Designing an antibody Fv against FliS

The target was the bacterial flagellar secretion chaperone FliS: MAYSNALSAYRETRIRTASQGQLVVMLYDEAVKQLDSALESLARTERDSRDPRFIEKINKSVVKAQEIVTELMASLDFDAGGEIASNLFSLYNWFNRELLQANIARDEKRIRAVRDQVDELRLAWHQAVAKTSAEASGKPSGGVNIAG

The starting Fv, numbered sequentially along each chain, was: VH: EVQLQESGPSLVKPSQTLSLTCSVTGDSSVAKSLSWIRKFPGNKLEYMGYIILLGFIYYHPSLKSRISITRDTSKNQHYLQLSSVTTEDTATYYCANFYGIYWGEGTLVTVSA VL: DIVLTQSPATLSVTPGDSVSLSCRASQSVGSDLHWYQQKSHESPRLLIKYAYILESGIPSRFSGSGSGTDFTLSINSVETEDFGMYFCQQRYSVNLTFGGGTKLEIK

Folding the sequences together gives this model.
């Protein structure tokens, strides 16, 4: 699979060509995708119980989502982001703990609850990046700050 | 067990401000992220805006200069204000949780002189 | 903005028929396309989320398919309770949009 290669290339391309905001958006898109993959695999496990291949897929997708959340957490700028960065840090920690517990329990509702909140942040970041790249003069209320 | 209910005036005069309240009863966690949607005569649905995680707010571009969405988490209420209304704002107004699982009953608001 | 075009505008059928409703997006929305039903004098009801996932409590005669720009809601063996409006919705972009709707009516 070329996914891990794309992430590595994006990081180096970010240094040279892509903005910090575009990296954040891509990470959120992928986190939601991985959680959706975990939820689909979980549904397949209910139909074909005890197939270890679906168990491995669930675990792999959840761990990938947790790694993405950890990368997002590591990219926070507390000086520039202030209270929003602190709130995101607490939320990212909760996501990772909740995903761990929910995955151990195979709890579809708890995994979906995390997925839905990651998706809400995804929309917020897409808007924040679009406003920043389209025009410098607008001041979005309640936007989030991420600095490299 | 979870109920959303819109309340406010059913008749508003042109140029006035339309003000609606969405009250949530039951599990208030489903209303943290909430949308306002309206249905025009002729069955056209429009997202007016939403408030989501961390209080981020989005307004439909066509309404951006006239709309305000706010919430009071201690009362489990959300508020919509639409200023400078015209007859073209006549619609049934809904609040719904952001994912569309729970909807209010809707309230018809007519704008006429 | 992402425009969702639903077709047909009206579909007249007899109970027991199987039908398909189309939704086409002006640009790719991945699988972030959702279907709602609205009967007369009722609020919208979520049927299908993420193109193909049936919402809890929705009868299995409903199904969804598609990705990218072309999506289909299928009803296998329409029942009298199914008549009403059907809307698609995308949540891919920050400006969430609905389609224009398809009216399913009795022939």
């Amino acid at each position: 699979m070329a996914y891990s290669n794309a992430l590595s290339a994006y990081r180096e391309t970010r240094i040279r060509t892509a903005s910090q905001g575009q990296l954040v958006v891509m990470l959120y898109d992928e986190a939601v995708k991985q959680l959706d993959s975990a939820l689909e695999s979980l549904a397949r496990t209910e139909r074909d119980s005890r197939d270890p291949r679906f168990i491995e897929k669930i675990n792999k997708s959840v761990v990938k989502a947790q790694e993405i959340v950890t990368e997002l957490m590591a990219s926070l700028d507390f000086d520039a982001g202030g209270e929003i960065a602190s709130n995101l840090f607490s939320l990212y920690n909760w996501f990772n703990r909740e995903l761990l517990q929910a995955n151990i329990a195979r709890d579809e509702k708890r995994i979906r609850a995390v997925r839905d909140q990651v998706d809400e942040l995804r929309l917020a970041w897409h808007q924040a990046v679009a406003k920043t790249s389209a025009e410098a003069s607008g001041k979005p209320s309640g936007g989030v700050n991420i600095a490299g | 067990e979870v109920q959303l209910q819109e309340s406010g005036p059913s008749l508003v005069k042109p140029s006035q401000t339309l003000s609606l309240t969405c009250s949530v009863t039951g599990d208030s966690s489903v209303a943290k992220s909430l949308s306002w949607i309206r249905k025009f005569p002729g069955n056209k649905l429009e997202y007016m805006g939403y408030i989501i995680l961390l209080g981020f707010i989005y307004y439909h571009p066509s309404l951006k200069s006239r709309i305000s969405i706010t919430r009071d988490t201690s009362k489990n209420q959300h508020y919509l204000q639409l200023s400078s209304v015209t007859t073209e704002d006549t619609a049934t107004y809904y609040c719904a949780n952001f994912y569309g699982i729970y909807w209010g009953e809707g309230t018809l608001v007519t704008v006429s002189a | 903005d992402i425009v969702l075009t639903q077709s047909p505008a009206t579909l007249s059928v007899t109970p027991g028929d199987s039908v398909s409703l189309s939704c086409r997006a002006s640009q790719s929305v991945g699988s972030d396309l959702h279907w709602y039903q609205q009967k007369s004098h009722e609020s919208p009801r979520l049927l299908i989320k993420y193109a193909y996932i049936l919402e809890s409590g929705i009868p299995s005669r409903f199904s969804g398919s598609g990705s990218g720009t072309d999506f289909t809601l299928s009803i296998n063996s329409v029942e009298t309770e199914d008549f009403g409006m059907y809307f698609c919705q995308q949540r891919y972009s920050v400006n969430l949009t609905f389609g224009g709707g398809t009216k399913l009516e009795i022939k």

All structures and binding outcomes here were predicted rather than measured, and experiments might tell a different story.

We began with heavy-chain Ser33His/Leu54Gln/Tyr99Asn. Ser33 hydrogen-bonded to the target's Glu120, Leu54 lay against its Leu88, and Tyr99 both touched and hydrogen-bonded to its Glu120 and Asp116, the latter through the target backbone. Computed binding went down sharply, and the mutant could not be placed reliably on FliS. Disturbing two partners of Glu120 and a hydrophobic contact at once may have been too much, though no single mutation could be blamed.

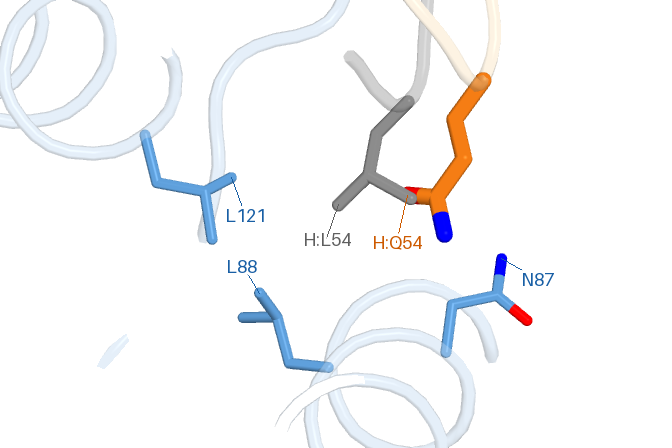
Heavy-chain Leu54Gln, overlaid on the earlier pose near target Asn87, Leu88 and Leu121, with the old side chain gray, the new one orange and target residues blue. Dashes in these pictures mark polar contacts in a single prediction; a bond that most other predictions lack is treated as absent in the text.

Next came heavy-chain Leu53Met. This CDR-H2 leucine nestled among the target's Leu91, Gln117, Glu120 and Leu121, and its backbone hydrogen-bonded to Glu120. The calculation strongly disfavored the mutant and yielded no trustworthy arrangement of the complex. Methionine is also hydrophobic, so the site perhaps depended on leucine's branched shape.

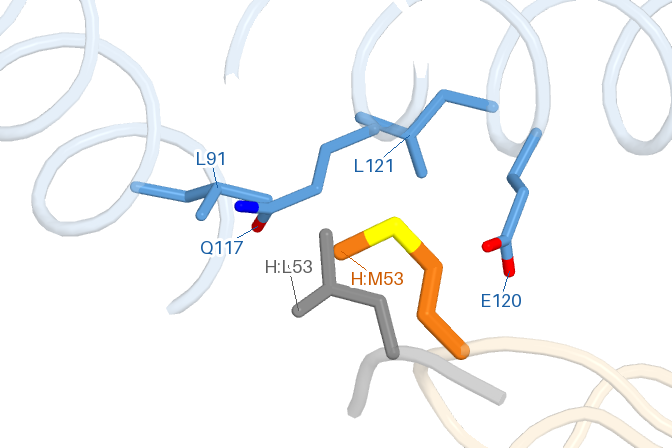
Heavy-chain Leu53Met with target Leu91, Gln117, Glu120 and Leu121.

Heavy-chain Ser33Arg replaced the CDR-H1 serine that hydrogen-bonded to the target's Glu120. Predicted binding was improved, and this mutant became the incumbent, the design on which further mutants were built and against which they were judged. The arginine lay along Glu120 and formed a salt bridge with it, while the backbone of heavy-chain Ile57 gained a hydrogen bond to target Gln127. A long, positive side chain probably suited this acidic spot better than a short hydroxyl.

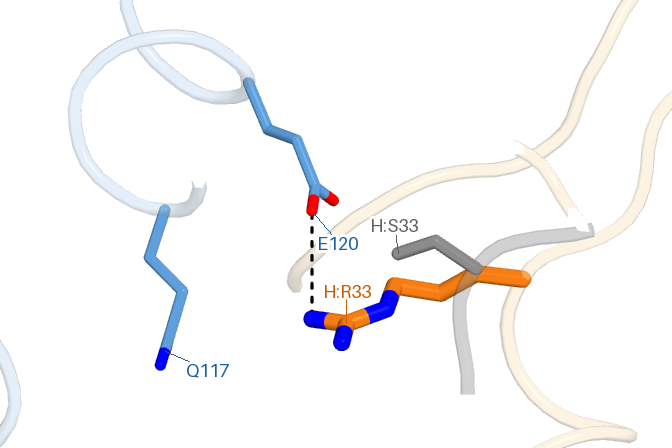
Heavy-chain Ser33Arg with target Gln117 and Glu120.

Heavy-chain Leu53Met was then tried with Arg33 in place. The leucine still touched the target's Leu91, Gln117, Glu120 and Leu121. The mutant underperformed in silico by a wide margin. Methionine kept those contacts and the backbone hydrogen bond, but heavy-chain Leu54 lost touch with target Leu91, and heavy-chain Phe98 and Tyr99 no longer rested against Glu120. The longer side chain may have unsettled the fit of its neighbors.

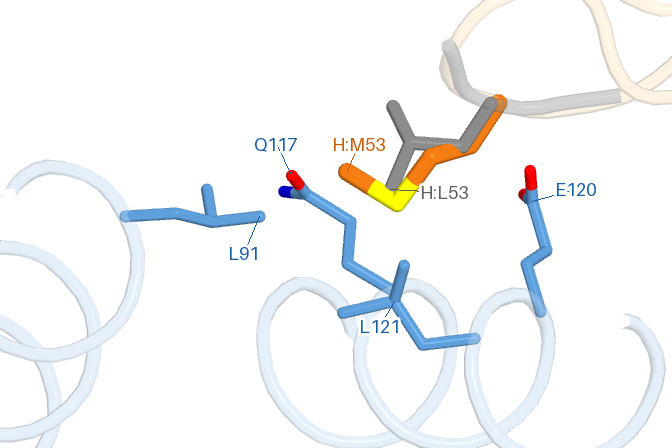
Heavy-chain Leu53Met in the Arg33 background, with target Leu91, Gln117, Glu120 and Leu121.

Heavy-chain Tyr59Ser changed a CDR-H2 residue that had no lasting contact with FliS. Predicted binding was essentially unchanged, and the incumbent stayed. The serine's backbone hydrogen-bonded to that of Gly143, in a loop near the target's C terminus, but a bond to such a potentially mobile segment was apparently worth little.

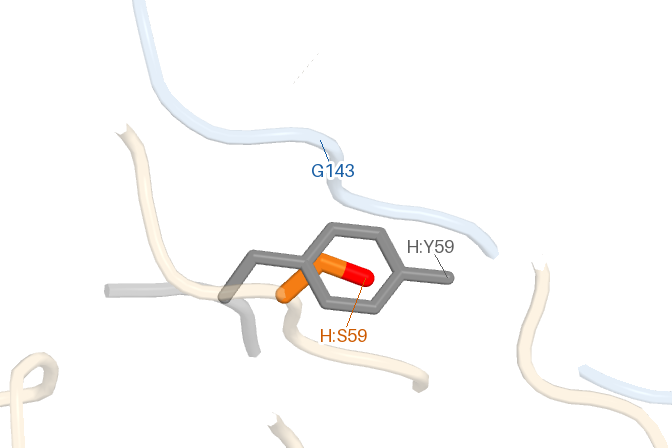
Heavy-chain Tyr59Ser with target Gly143.

Light-chain Tyr92Trp altered a CDR-L3 residue whose backbone hydrogen-bonded to the target's Arg122. Computed binding went up, and the mutation was carried forward. Tryptophan kept that bond and spread across the target's Asp29, Val32, Lys33 and Arg122. Its larger ring system likely bridged these helical residues, covering the valine and the hydrocarbon stems of the lysine and arginine.

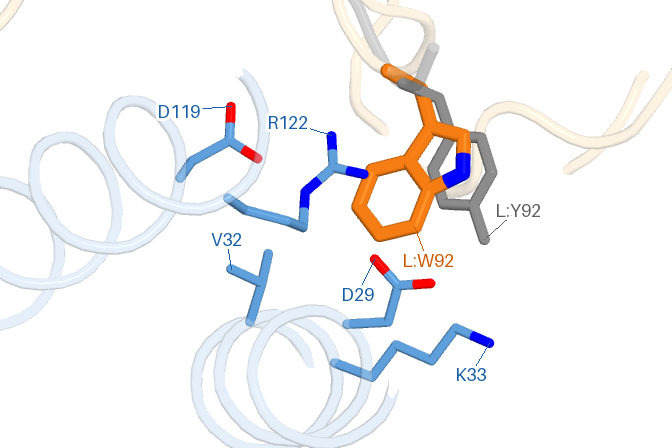
Light-chain Tyr92Trp with target Asp29, Val32, Lys33, Asp119 and Arg122.

Heavy-chain Tyr59Met revisited a tyrosine that now just grazed the target's Gln127 and Asn145. The mutant performed about as well as the incumbent in silico and was not kept. Methionine only brushed Asn145. Heavy-chain Phe98 and light-chain Tyr50 gained contact with target Leu123 and Arg115, respectively, while heavy-chain Lys64 lost a hydrogen bond to the backbone of target Ser141. As with serine, the side chain at this peripheral position seemed to matter little.

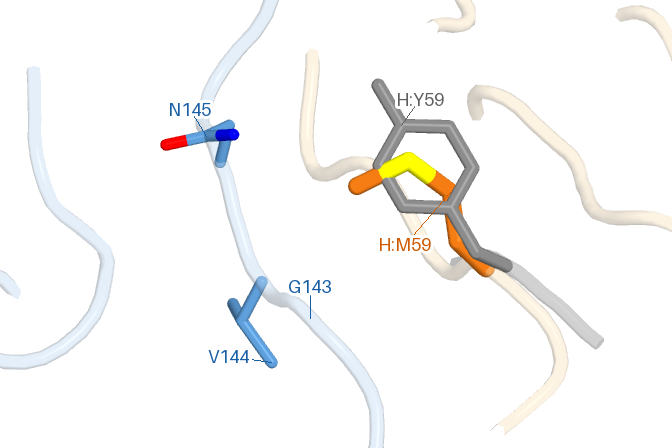
Heavy-chain Tyr59Met with target Gly143, Val144 and Asn145.

Heavy-chain Leu53Phe/Tyr99Leu was combined with light-chain Tyr52Ser. Leu53 occupied its niche beside the target's Leu121, Tyr99 touched and hydrogen-bonded to target Asp116 and Glu120, and Tyr52 skimmed target Leu39, Glu40, Ala43 and Arg112. Predicted binding was greatly reduced, with no dependable placement of the Fv. Phenylalanine may have crowded the niche, and leucine has no hydroxyl to offer Glu120, but the effects could not be separated.

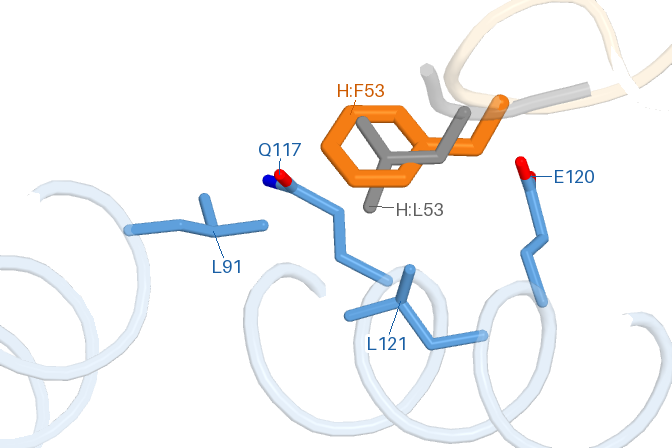
Heavy-chain Leu53Phe with target Leu91, Gln117, Glu120 and Leu121.

Another mutant joined heavy-chain Arg33Phe/Tyr58Gly to light-chain Tyr50Arg. Arg33 held the salt bridge to the target's Glu120, Tyr58 leaned on its Gln127, and Tyr50 lay against its Arg112 while hydrogen-bonding to its Asp116. This combination was heavily disfavored by the calculation. Phe33 still touched Glu120 but could not pair with its charge, Gly58 scarcely reached Gln127, and the heavy-chain Ile57 bond to Gln127 disappeared. Arg50 found a salt bridge with target Asp36, yet sat close to the positive Arg112 and Arg115. Lost charge pairing, lost surface and repulsion could all have contributed.

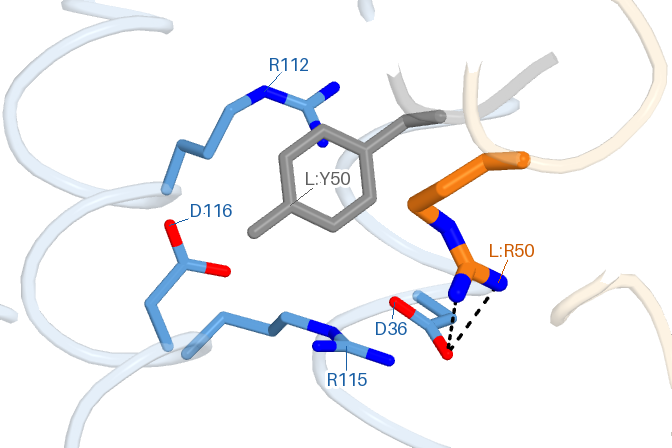
Light-chain Tyr50Arg with target Asp36, Arg112, Arg115 and Asp116.

Heavy-chain Phe56Leu changed a CDR-H2 ring that rested on the target's Ala124, Val144 and Ile146. Computed binding went down. Leucine retained Ala124 and Ile146 but not Val144, and heavy-chain Ile51 lost contact with target Ala147, although light-chain Tyr50 picked up target Arg115. The broader aromatic ring presumably covered this hydrophobic patch more fully.

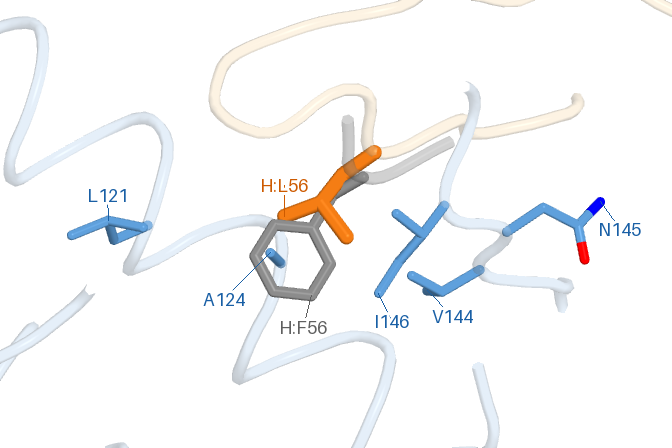
Heavy-chain Phe56Leu with target Leu121, Ala124, Val144, Asn145 and Ile146.

Light-chain Tyr52Gln replaced the CDR-L2 tyrosine that made only glancing contact with the target's Leu39, Glu40, Ala43 and Arg112. The calculation had no clear preference, so the incumbent stood. Glutamine made no persistent contact, while heavy-chain Phe98 settled against target Leu123 and light-chain Tyr50 against target Arg115. The tyrosine had probably been contributing little.

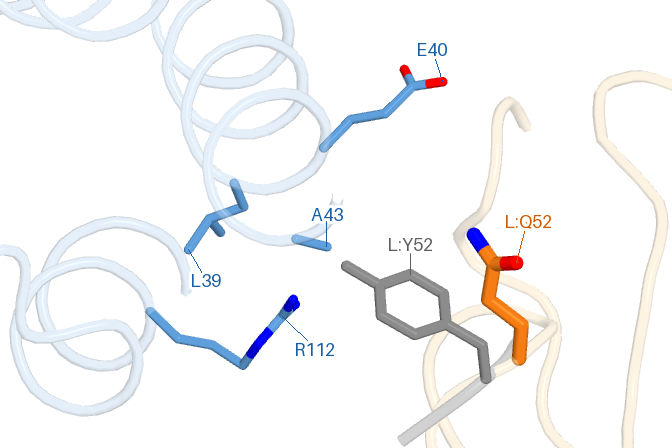
Light-chain Tyr52Gln with target Leu39, Glu40, Ala43 and Arg112.

Heavy-chain Ile51Thr changed a residue that touched Ala147, near the end of the target chain. Predicted binding stayed about level, and the mutation was not retained. Threonine had no stable contact with FliS, which suggested that the contact with Ala147 was dispensable.

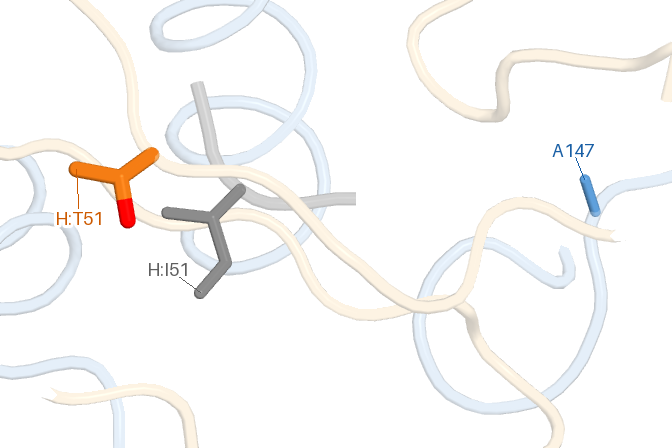
Heavy-chain Ile51Thr with target Ala147.

One position along, heavy-chain Ile52Ser replaced an isoleucine that pressed against the target's Glu120. Computed binding went down steeply, and the mutant's position on FliS was left uncertain. The isoleucine may have shielded the polar bonds around Glu120 from water or braced CDR-H2, jobs that a small serine would do poorly.

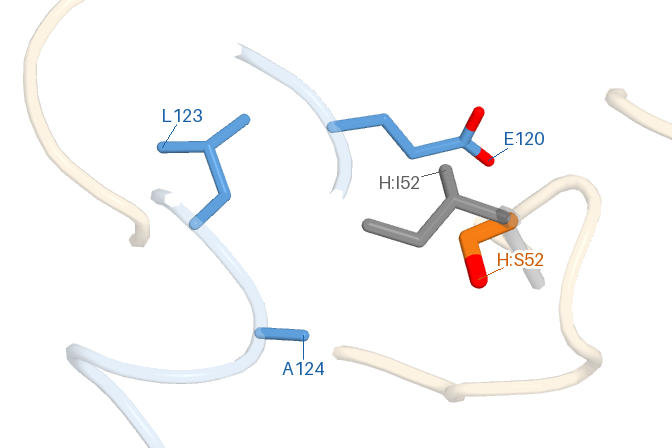
Heavy-chain Ile52Ser with target Glu120, Leu123 and Ala124.

Heavy-chain Leu34Trp was then paired with light-chain Asp32Val/Leu96Phe. Neither leucine made regular contact with FliS, while Asp32 formed a salt bridge with the target's Arg115 but also lay near its negative Asp119. The mutant outperformed the incumbent in silico and took its place, carrying all three mutations forward. Phe96 reached target Leu123, Val32 lightly brushed target Asp36 and Arg115, and Trp34 remained off the interface. Light-chain Tyr50 now lay against Arg115 and hydrogen-bonded to it. Added hydrophobic contact and relief of repulsion may have outweighed the lost salt bridge, but no mutation was tested alone.

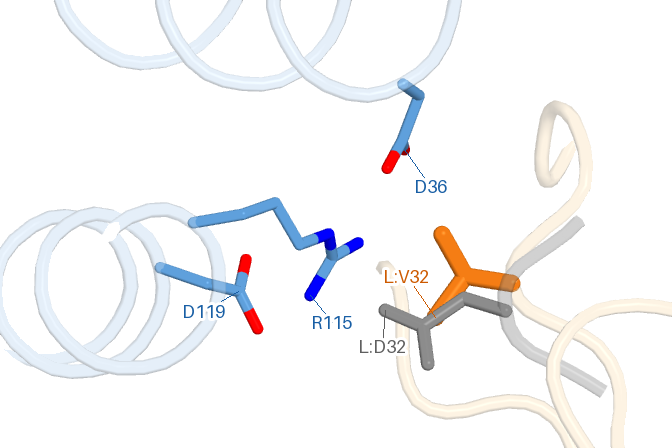
Light-chain Asp32Val with target Asp36, Arg115 and Asp119.

Heavy-chain Ile57Ser came together with light-chain Trp92Phe/Ser93Asn. Ile57 grazed the target's Gln127 and Ile146, Trp92 covered its Asp29, Val32, Lys33 and Arg122, and Ser93 just reached its Leu123. Predicted binding was severely reduced, and no convincing complex emerged. Shrinking the ring at position 92 was a plausible cause, given the earlier advantage of tryptophan over tyrosine, though the other mutations could have played a part.

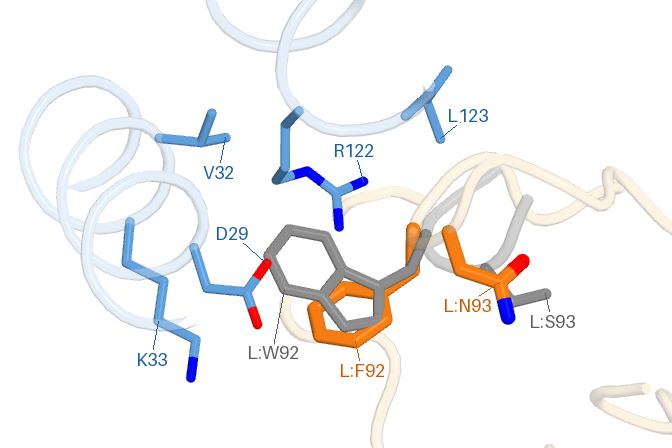
Light-chain Trp92Phe/Ser93Asn, overlaid on the earlier pose near target Asp29, Val32, Lys33, Arg122 and Leu123.

Heavy-chain Leu53Ala shortened the leucine that sat against the target's Gln117, Glu120 and Leu121, with its backbone bonded to Glu120. The mutant underperformed in silico. Alanine kept only a faint contact with Glu120 and lost the hydrogen bond. Since the longer methionine had also fared poorly, this niche seemed to select for both size and shape.

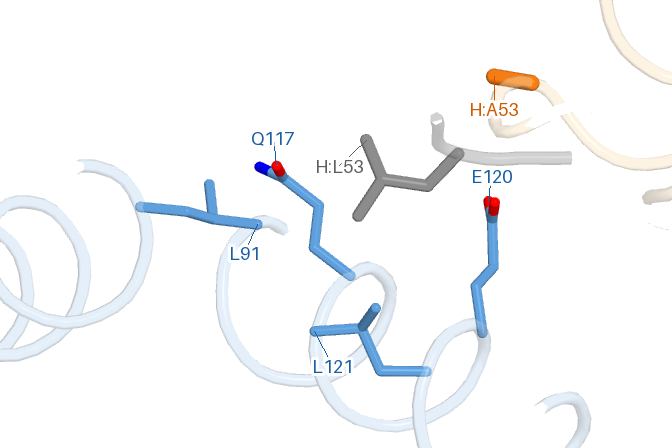
Heavy-chain Leu53Ala with target Leu91, Gln117, Glu120 and Leu121.

The best design overall therefore carried heavy-chain Ser33Arg/Leu34Trp and light-chain Asp32Val/Tyr92Trp/Leu96Phe. Its predicted binding was greatly improved over the start, and its interface was modelled with confidence.

Its sequence was: VH: EVQLQESGPSLVKPSQTLSLTCSVTGDSSVAKRWSWIRKFPGNKLEYMGYIILLGFIYYHPSLKSRISITRDTSKNQHYLQLSSVTTEDTATYYCANFYGIYWGEGTLVTVSA VL: DIVLTQSPATLSVTPGDSVSLSCRASQSVGSVLHWYQQKSHESPRLLIKYAYILESGIPSRFSGSGSGTDFTLSINSVETEDFGMYFCQQRWSVNFTFGGGTKLEIK

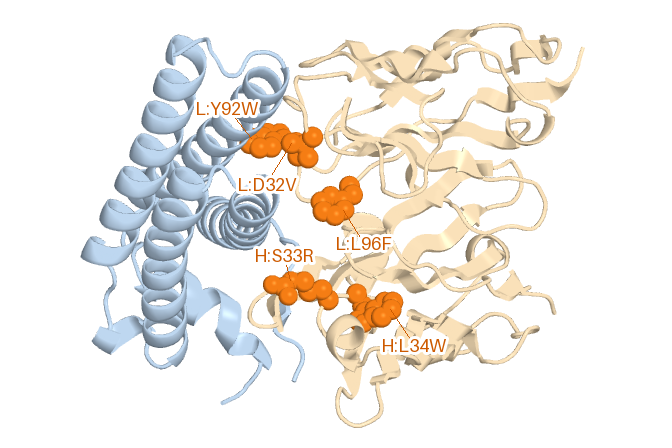
The final complex, with FliS pale blue, the Fv pale orange and side chains that differ from the start as orange spheres.

Taken together, the predictions favored a binder centered on the target's Glu120, with heavy-chain Arg33 supplying a positive charge, Tyr99 a hydrogen bond, Ile52 a hydrophobic flank and Leu53 a snug, branched side chain beside target Leu121. Around that center they favored large aromatics: heavy-chain Phe56 on target Ala124, and light-chain Trp92 across target Asp29, Val32, Lys33 and Arg122. Light-chain Phe96 on target Leu123 and a neutral light-chain residue 32 near target Asp119 were supported only as part of a combination. Light-chain Tyr50 served the target's Arg112, Arg115 and Asp116, where a positive side chain risked repulsion.

The calculation disfavored shrinking heavy-chain positions 52 and 56 and every tested replacement of heavy-chain Leu53. Mutants lacking heavy-chain Tyr99 also fared badly, though always alongside other changes. Heavy-chain positions 51 and 59 and light-chain position 52 tolerated the single mutations tried, but offered no predicted gain.